# Fitting a minibinder to a cupin domain

The surface this binder covers is a stretch of largely hydrophobic β-strands, bordered by loops that carry several charges and a tryptophan. It belongs to an (S)-ureidoglycine aminohydrolase cupin domain-containing protein.

Target sequence: MPGLIRKSFDSPEETRPFEDGKGQLQLVHMEGGGVGRATFEPGWKWSEHVKPIAQTDSCQAAHKGYFVSGRMKVVMDDGEEMEYGPGDFAVIPPGHDAWTVGDEACVVIDWQGFSDYAKR

The starting design is a helical minibinder of 94 residues: SEDEEFYEALEMLSEKELRAIMAELGLSEEEINAMLRVMLAFYLLEREGYKGMTIKTAKKIVGMFFPGEEKAMEAKFERAVKRIIERMKEKLAS

Predicted starting complex, target first:
């Protein structure tokens, strides 16, 4: 029998779509903070599909994320870059752009930085 | 396996019960919140059929929330998991 918590990413408390159908952030809340599942479709790029919503020069969210599937390239404002894939845990400071790599959606669990991410 | 027992325990025990167990171990509110948020995320993913949602991976993620204290936090997470499984087994036996 499950405990008293009934939560699911498939029935999230909030969903924030990115531009042009390039993905979404699904939020589940609990006492002490929430958890987001971000789905970044192939062809997604922050500066194309989230920037119009955020209206900043680059993504200013600090992320603590775990890459469940797919791959993503992240480029910091200073030019440092990293590519992440399944099984990777990333700590990403404010000030970056990013895009999905390849033909598979990139799915990331985010514990930090979702508060205002893609919030209209 | 311990992974299987852990997920059975998360299925059975409430958030309130999980917090109480961790408080009994002397964990701070910040430590408890970090652990529960990782447990919740992994529980939801495991139920959706994602692979690799193991205690080993979860403890590593919890450790990364506390830079400079990673190994200590991993050990605390392991103790919490063990106690959570024990509480489930006690509940089943009564």
């Amino acid at each position: 029998m499950p405990g008293l918590i009934r939560k699911s990413f498939d029935s999230p408390e909030e969903t924030r779509p990115f531009e042009d159908g390039k993905g979404q952030l699904q939020l589940v809340h609990m006492e002490g903070g929430g958890v987001g599942r971000a789905t970044f479709e192939p062809g997604w790029k922050w500066s194309e599909h989230v920037k119009p919503i955020a209206q900043t020069d680059s993504c200013q969210a600090a992320h603590k994320g775990y890459f469940v599937s797919g791959r993503m390239k992240v480029v910091m404002d200073d030019g440092e870059e990293m590519e992440y894939g399944p099984g990777d845990f990333a700590v990403i400071p404010p000030g970056h752009d990013a895009w999905t790599v390849g033909d598979e959606a990139c799915v990331v669990i985010d514990w930090q930085g979702f508060s205002d991410y893609a919030k209209r | 396996s311990e992974d299987e027992e852990f997920y059975e325990a998360l299925e059975m025990l409430s958030e309130k019960e999980l917090r109480a167990i961790m408080a009994e171990l002397g964990l701070s509110e910040e430590e408890i919140n970090a652990m529960l948020r990782v447990m919740l995320a992994f529980y939801l993913l495991e139920r959706e059929g994602y692979k690799g949602m193991t205690i080993k991976t979860a403890k590593k993620i919890v450790g990364m929330f506390f830079p400079g204290e990673e190994k200590a936090m991993e050990a605390k997470f392991e103790r919490a998991v063990k106690r959570i499984i024990e509480r489930m087994k006690e509940k089943l036996a009564s």

Every structure and effect described here comes from computational prediction, and none is measured. Each candidate is built on and compared with the reference, the best design so far. Edits always refer to the binder.

## L44M and F65Y

Q: L44 in helix 3 rests against target F9 and V28, and F65 in helix 4 against target K64, F89 and W111. Does the L44M/F65Y candidate gain or lose affinity?

A: It is predicted to lose affinity, and its position on the target becomes uncertain. Flexible methionine or the added hydroxyl may disturb a hydrophobic fit.

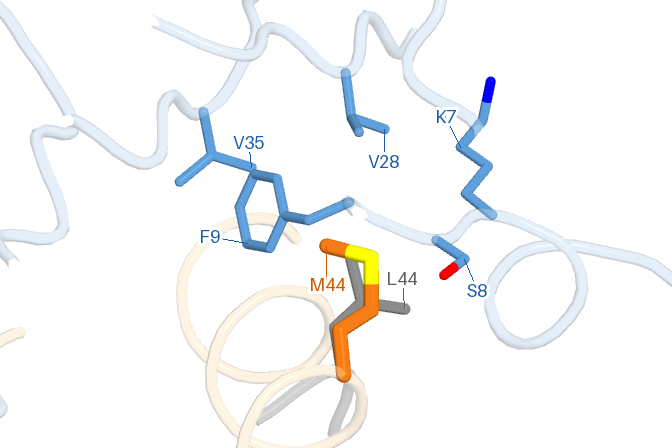
L44M, with the old side chain gray, the new one orange and target residues, including F9 and V28, blue. Here and below, any dashes link polar atoms that lie close in one sampled model; only those that persist from model to model count as bonds in the text.

## E15I, R37H and L40A

Q: E15 in helix 2 touches target I5 and M30. In helix 3, binder R37 hydrogen-bonds to the backbone of target G34 and W111, and L40 meets target M30. Do E15I, R37H and L40A improve recognition?

A: No, predicted recognition worsens, with no reliable placement. Alanine may leave target M30 poorly covered, though any of the edits could contribute.

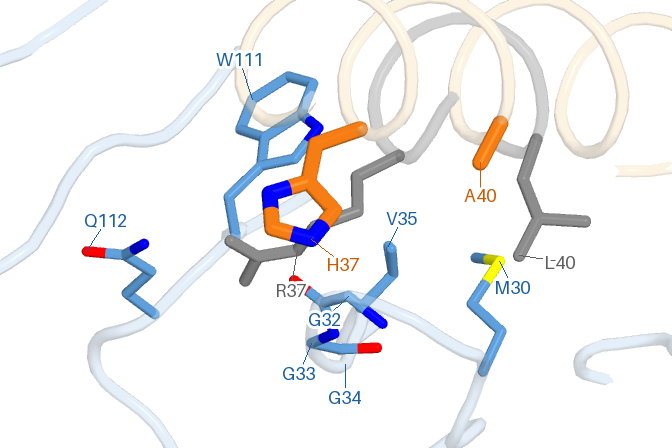
R37H and L40A near target M30, G34 and W111.

## S14T

Q: Loop residue S14 grazes target G3 and L4. Is the S14T candidate worse at binding than the reference?

A: No, it is predicted to be equivalent. Threonine reaches target M1, probably too mobile a chain end to offer much. The edit is not kept.

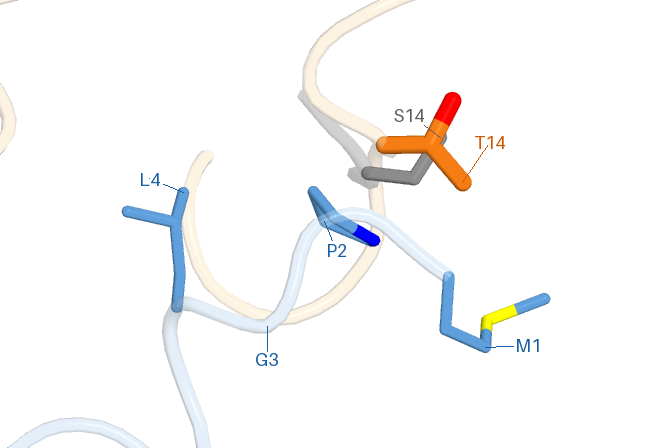
S14T beside target M1, G3 and L4.

## M12K, R37N and V38A

Q: M12 in helix 1 skims the target's N-terminus, while binder R37 and V38 both lean on target W111. How do M12K, R37N and V38A affect the binder?

A: The candidate probably matches the reference, which stays. K12 makes no lasting contact and A38 only brushes target W111, but N37 retains hydrogen bonds to target G34 and W111. New contacts, including binder Y43 with target I5, may offset the lost packing.

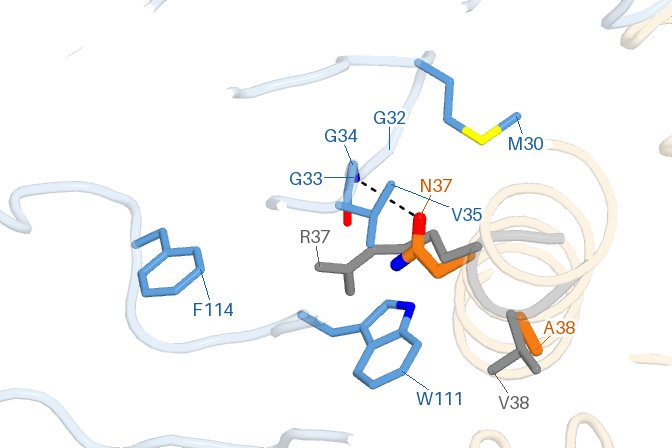
R37N and V38A near target G34 and W111.

## R19L, L40K and A41T

Q: R19 in helix 2 hydrogen-bonds to the backbone of target E31. In helix 3, L40 covers target M30, and A41 faces target V35 and W111. Should the R19L/L40K/A41T candidate keep, gain or lose binding?

A: It is expected to lose binding, and no clear docking emerges. Burying a lysine, crowding position 41 and losing the hydrogen bond are all plausible causes.

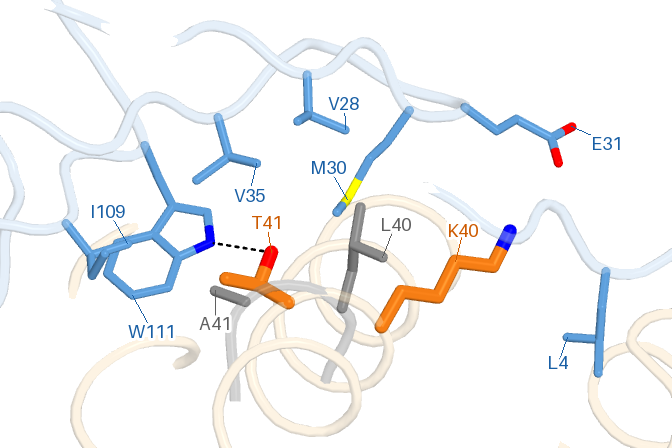
A41T and L40K near target M30, V35 and W111.

## S14G and F65Y

Q: Binder S14 lies lightly against target G3 and L4, while F65 contacts target K64, F89 and W111. What consequence do S14G and F65Y have for binding?

A: Predicted binding becomes far weaker, and the arrangement is unresolved. Both candidates carrying F65Y suffer, suggesting that its hydroxyl suits this aromatic patch poorly, although glycine could also loosen the loop.

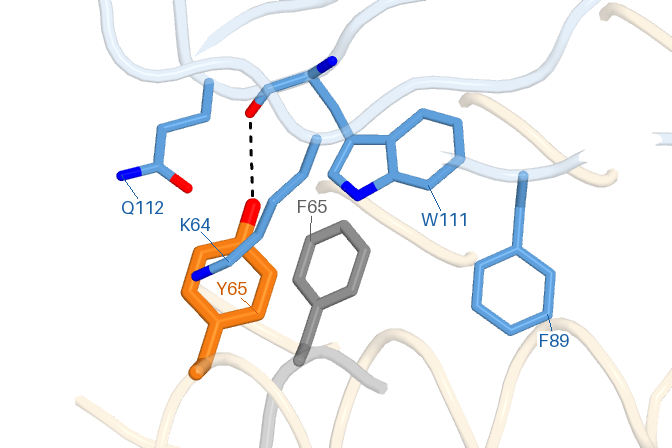
F65Y beside target K64, F89 and W111.

## F42R

Q: F42 in helix 3 makes only glancing contact with target W111. Does the F42R candidate gain or lose affinity?

A: It gains predicted affinity and becomes the reference. Arginine itself has no consistent partner, but binder L10 and Y43 now reach target L4, and L40 reaches target K7. The benefit seems indirect, perhaps a small shift in how the helices sit.

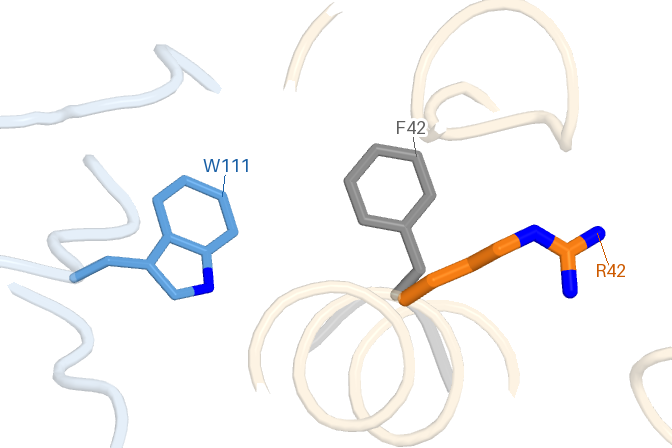
F42R near target W111.

## E11F, V38L and L44A

Q: E11 in helix 1 now touches target I5, V38 meets target W111, and L44 meets target K7, F9 and V28. Do E11F, V38L and L44A improve recognition?

A: No, modelled recognition worsens sharply, leaving no trustworthy contacts to inspect. Alanine may open a gap over target F9, while leucine may crowd target W111.

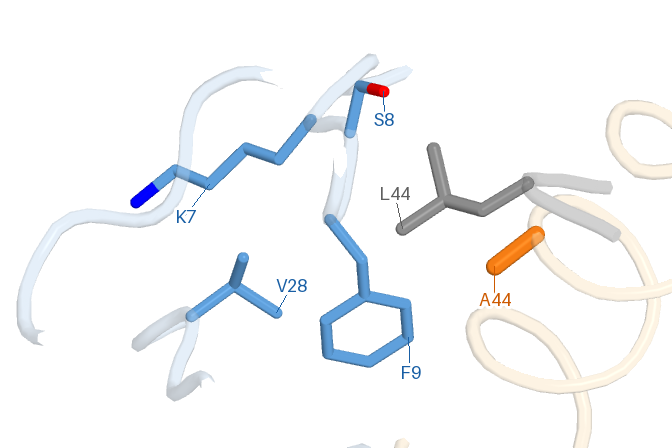
L44A near target K7, F9 and V28.

## Y43I

Q: Y43 in helix 3 lies against target L4 and I5. Is the Y43I candidate worse at binding?

A: No, its computed binding is equivalent, and tyrosine stays. Isoleucine gives up those contacts, but binder T57 and K60 reach target F89, possibly compensating.

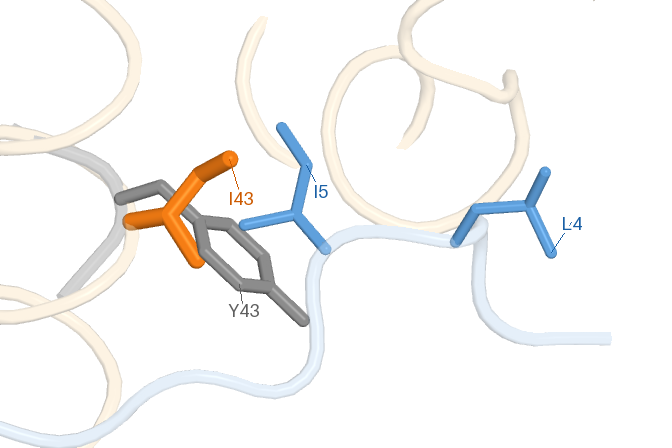
Y43I beside target L4 and I5.

## L40N and Y50M

Q: Binder L40 contacts target K7, M30 and V35. Loop residue Y50 rests on target Y66 and V68, hydrogen-bonding to the former. How do L40N and Y50M affect the binder?

A: It probably falls far below the reference, and cannot be placed with confidence. Asparagine brings a polar amide to a greasy patch, and methionine lacks tyrosine's ring and hydroxyl. Either could be responsible.

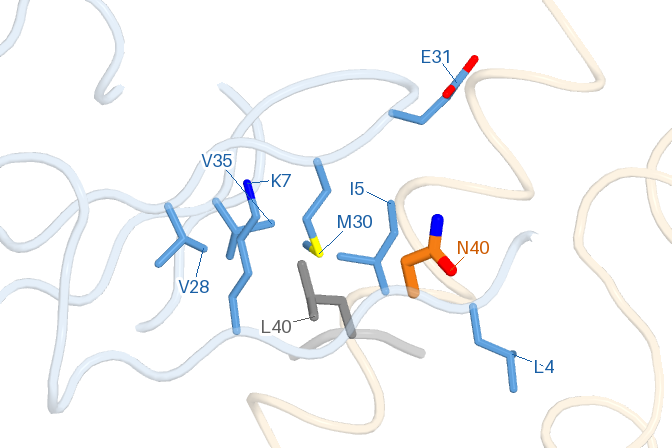
L40N near target K7, M30 and V35.

## R47Y and E48G

Q: In helix 3, R47 hydrogen-bonds to the backbone of target I5 and K7, while E48 forms a salt bridge with target R37 and sits near target D10. Should the R47Y/E48G candidate keep, gain or lose binding?

A: A large loss is expected. Y47 merely skims target S8, and G48 holds nothing. The lost polar links probably matter, and glycine may also weaken the helix.

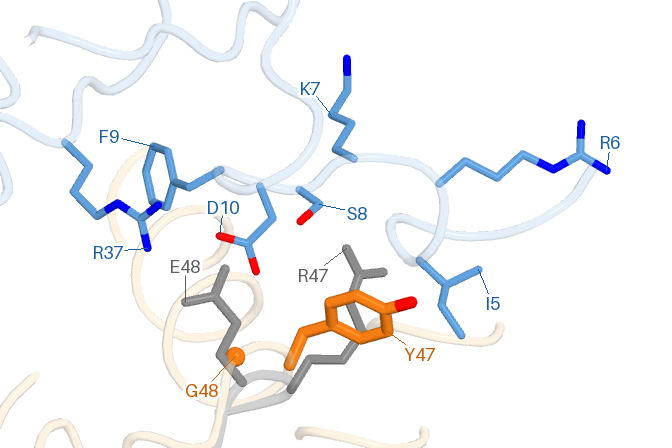
R47Y and E48G near target K7, S8, D10 and R37.

## E11S, S14T and L36F

Q: Binder E11 contacts target I5, S14 grazes target G3, and L36 in helix 3 sits on target M30. What do E11S, S14T and L36F do to binding?

A: Predicted binding becomes stronger, and all three edits are carried forward. F36 still covers target M30, while S11 and T14 only brush the target's N-terminal segment. An aromatic ring often pairs well with methionine, but its contribution is not isolated here.

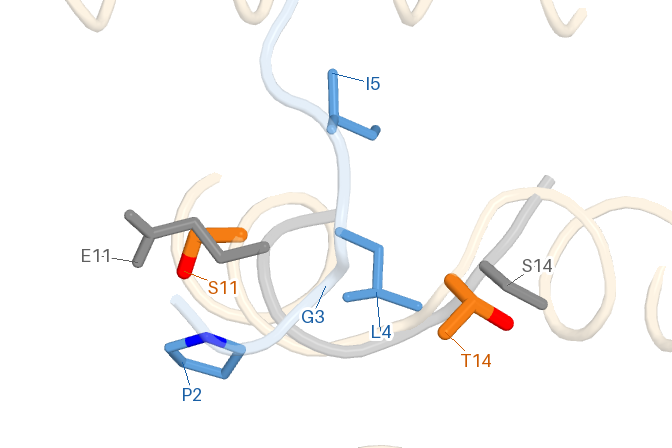
E11S and S14T near target P2, G3 and I5.

## T14L, Y50L and G52Q

Q: In the binder's loops, T14 skims target G3, Y50 contacts target Y66 and V68, and both Y50 and the G52 backbone hydrogen-bond to target Y66. Does the T14L/Y50L/G52Q candidate gain or lose affinity?

A: It loses a great deal of predicted affinity, and its docking is uncertain. Leucine cannot replace tyrosine's hydrogen bond, and glutamine may resist a turn that glycine allows.

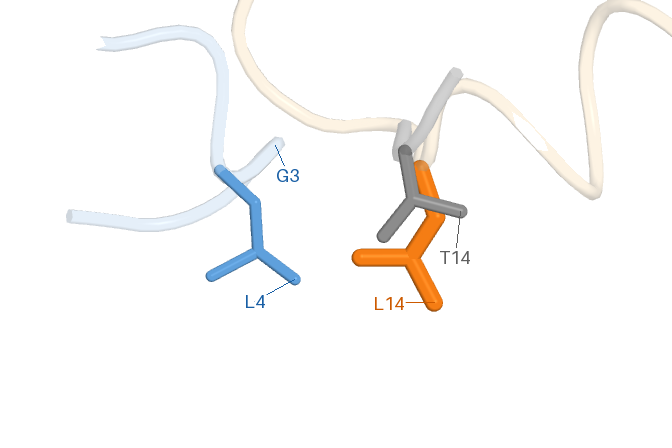
T14L, laid onto the reference's pose, beside target G3 and L4.

## A41L

Q: A41 in helix 3 points its methyl group at target W111. Does A41L improve recognition?

A: No, predicted recognition is far worse, with no dependable bound arrangement. This lone edit suggests that the helix lies too close to the target here to accommodate leucine.

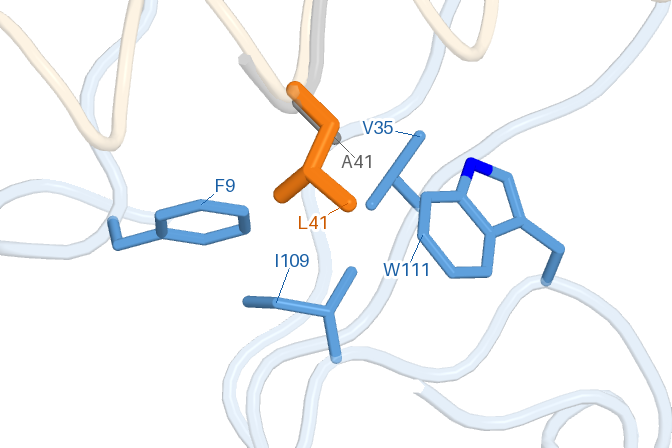
A41L, laid onto the reference's pose, near target V35, I109 and W111.

## R37G and A72R

Q: Binder R37 touches target G33 and W111 and hydrogen-bonds to target G34 and W111. A72 in helix 5 has no regular target partner. Is the R37G/A72R candidate worse at binding?

A: No, it is predicted to be better and becomes the reference. G37 keeps the backbone hydrogen bond to target W111, and R72 stays unengaged. Binder R19 gains a salt bridge with target E31, and binder E15 a hydrogen bond to that residue's backbone. Removing the long side chain may let helix 2 settle closer, though A72R could help indirectly.

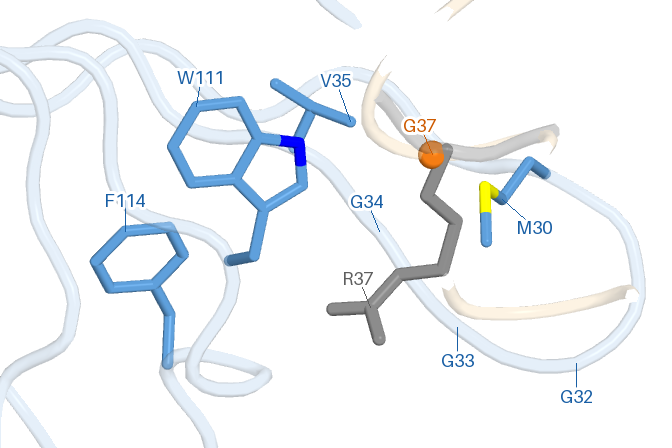
R37G near target G33, G34 and W111.

## R19I and M64Y

Q: Binder R19 holds target E31 through a salt bridge and a hydrogen bond, and M64 in helix 4 meets target F89. How do R19I and M64Y affect the binder?

A: It probably underperforms the reference. Y64 still meets target F89, whereas I19 loses hold of target E31. The broken polar links are the likelier cause, though neither edit is tested alone.

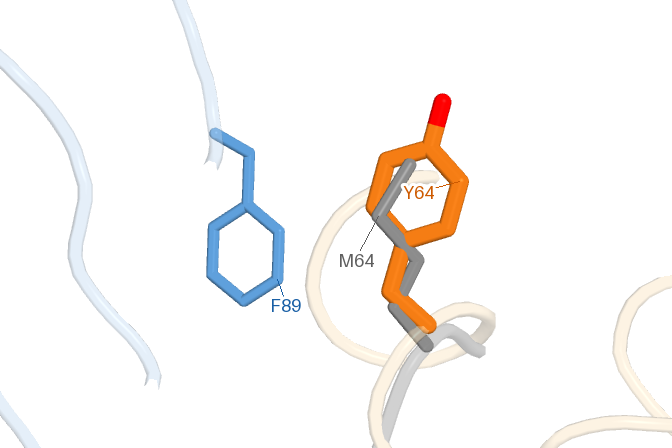
M64Y beside target F89.

## V38L

Q: V38 in helix 3 nestles against target W111. Should the V38L candidate keep, gain or lose binding?

A: It is expected to lose binding heavily. Leucine still touches the tryptophan, but binder N33, L45 and T57 lose contact with target G32, F9 and Y66, respectively. The longer side chain may prop the binder away from the surface.

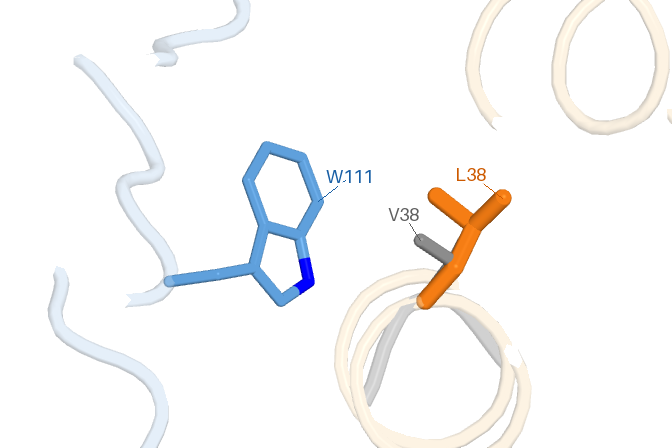
V38L beside target W111.

## N33K

Q: N33, early in helix 3, fits against target G32. What consequence does N33K have for binding?

A: Modelled binding becomes weaker. Lysine hardly reaches target G32, and packing against target L4, I5 and E31 is reduced. Compact asparagine seems to fit this glycine-rich loop better.

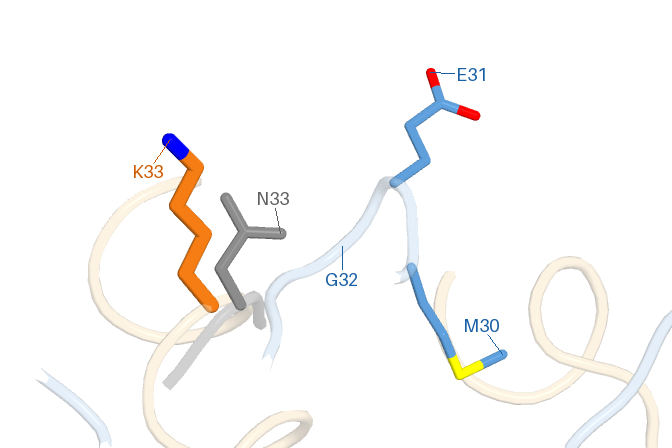
N33K near target M30, E31 and G32.

## The resulting design

The best design carries E11S, S14T, L36F, R37G, F42R and A72R. It is predicted to bind far better than the start, with a confidently modelled interface.

Final sequence: SEDEEFYEALSMLTEKELRAIMAELGLSEEEINAMFGVMLARYLLEREGYKGMTIKTAKKIVGMFFPGEEKRMEAKFERAVKRIIERMKEKLAS

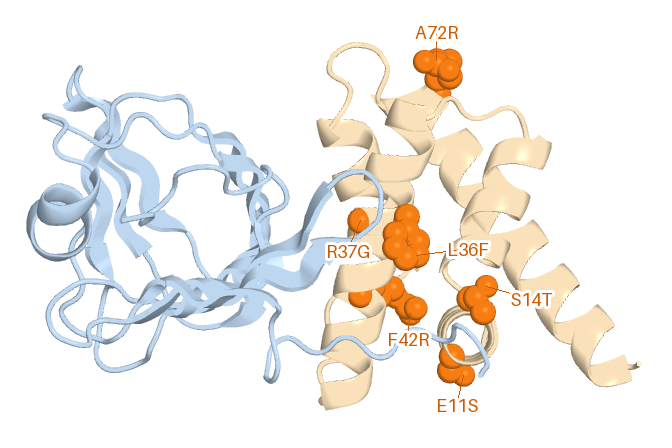
The whole final complex, with the target pale blue, the binder pale orange and side chains that differ from the start as orange spheres.

## What this target wants

The predictions favor a helix 3 that lies close to the target, with small side chains facing target W111: glycine at 37, valine at 38 and alanine at 41. Leucine at 38 or 41 is the clearest thing to avoid, since each is very costly alone.

Around that center, they favor larger hydrophobic residues: binder F36 and L40 over target I5 and M30, L44 and L45 around target F9, and I61 and F65 against target F89 and W111. Candidates that shrink L40 or L44, make position 40 polar or add a hydroxyl at 65 all fare worse, although always alongside other edits.

At the rim, the favored design pairs binder R19 with target E31, N33 with target G32, R47 with the backbone of target K7, E48 with target R37, and Y50 with target Y66. These polar side chains appear worth preserving. Binder position 43 tolerates isoleucine, and position 42 does better with arginine than phenylalanine despite lacking a direct partner.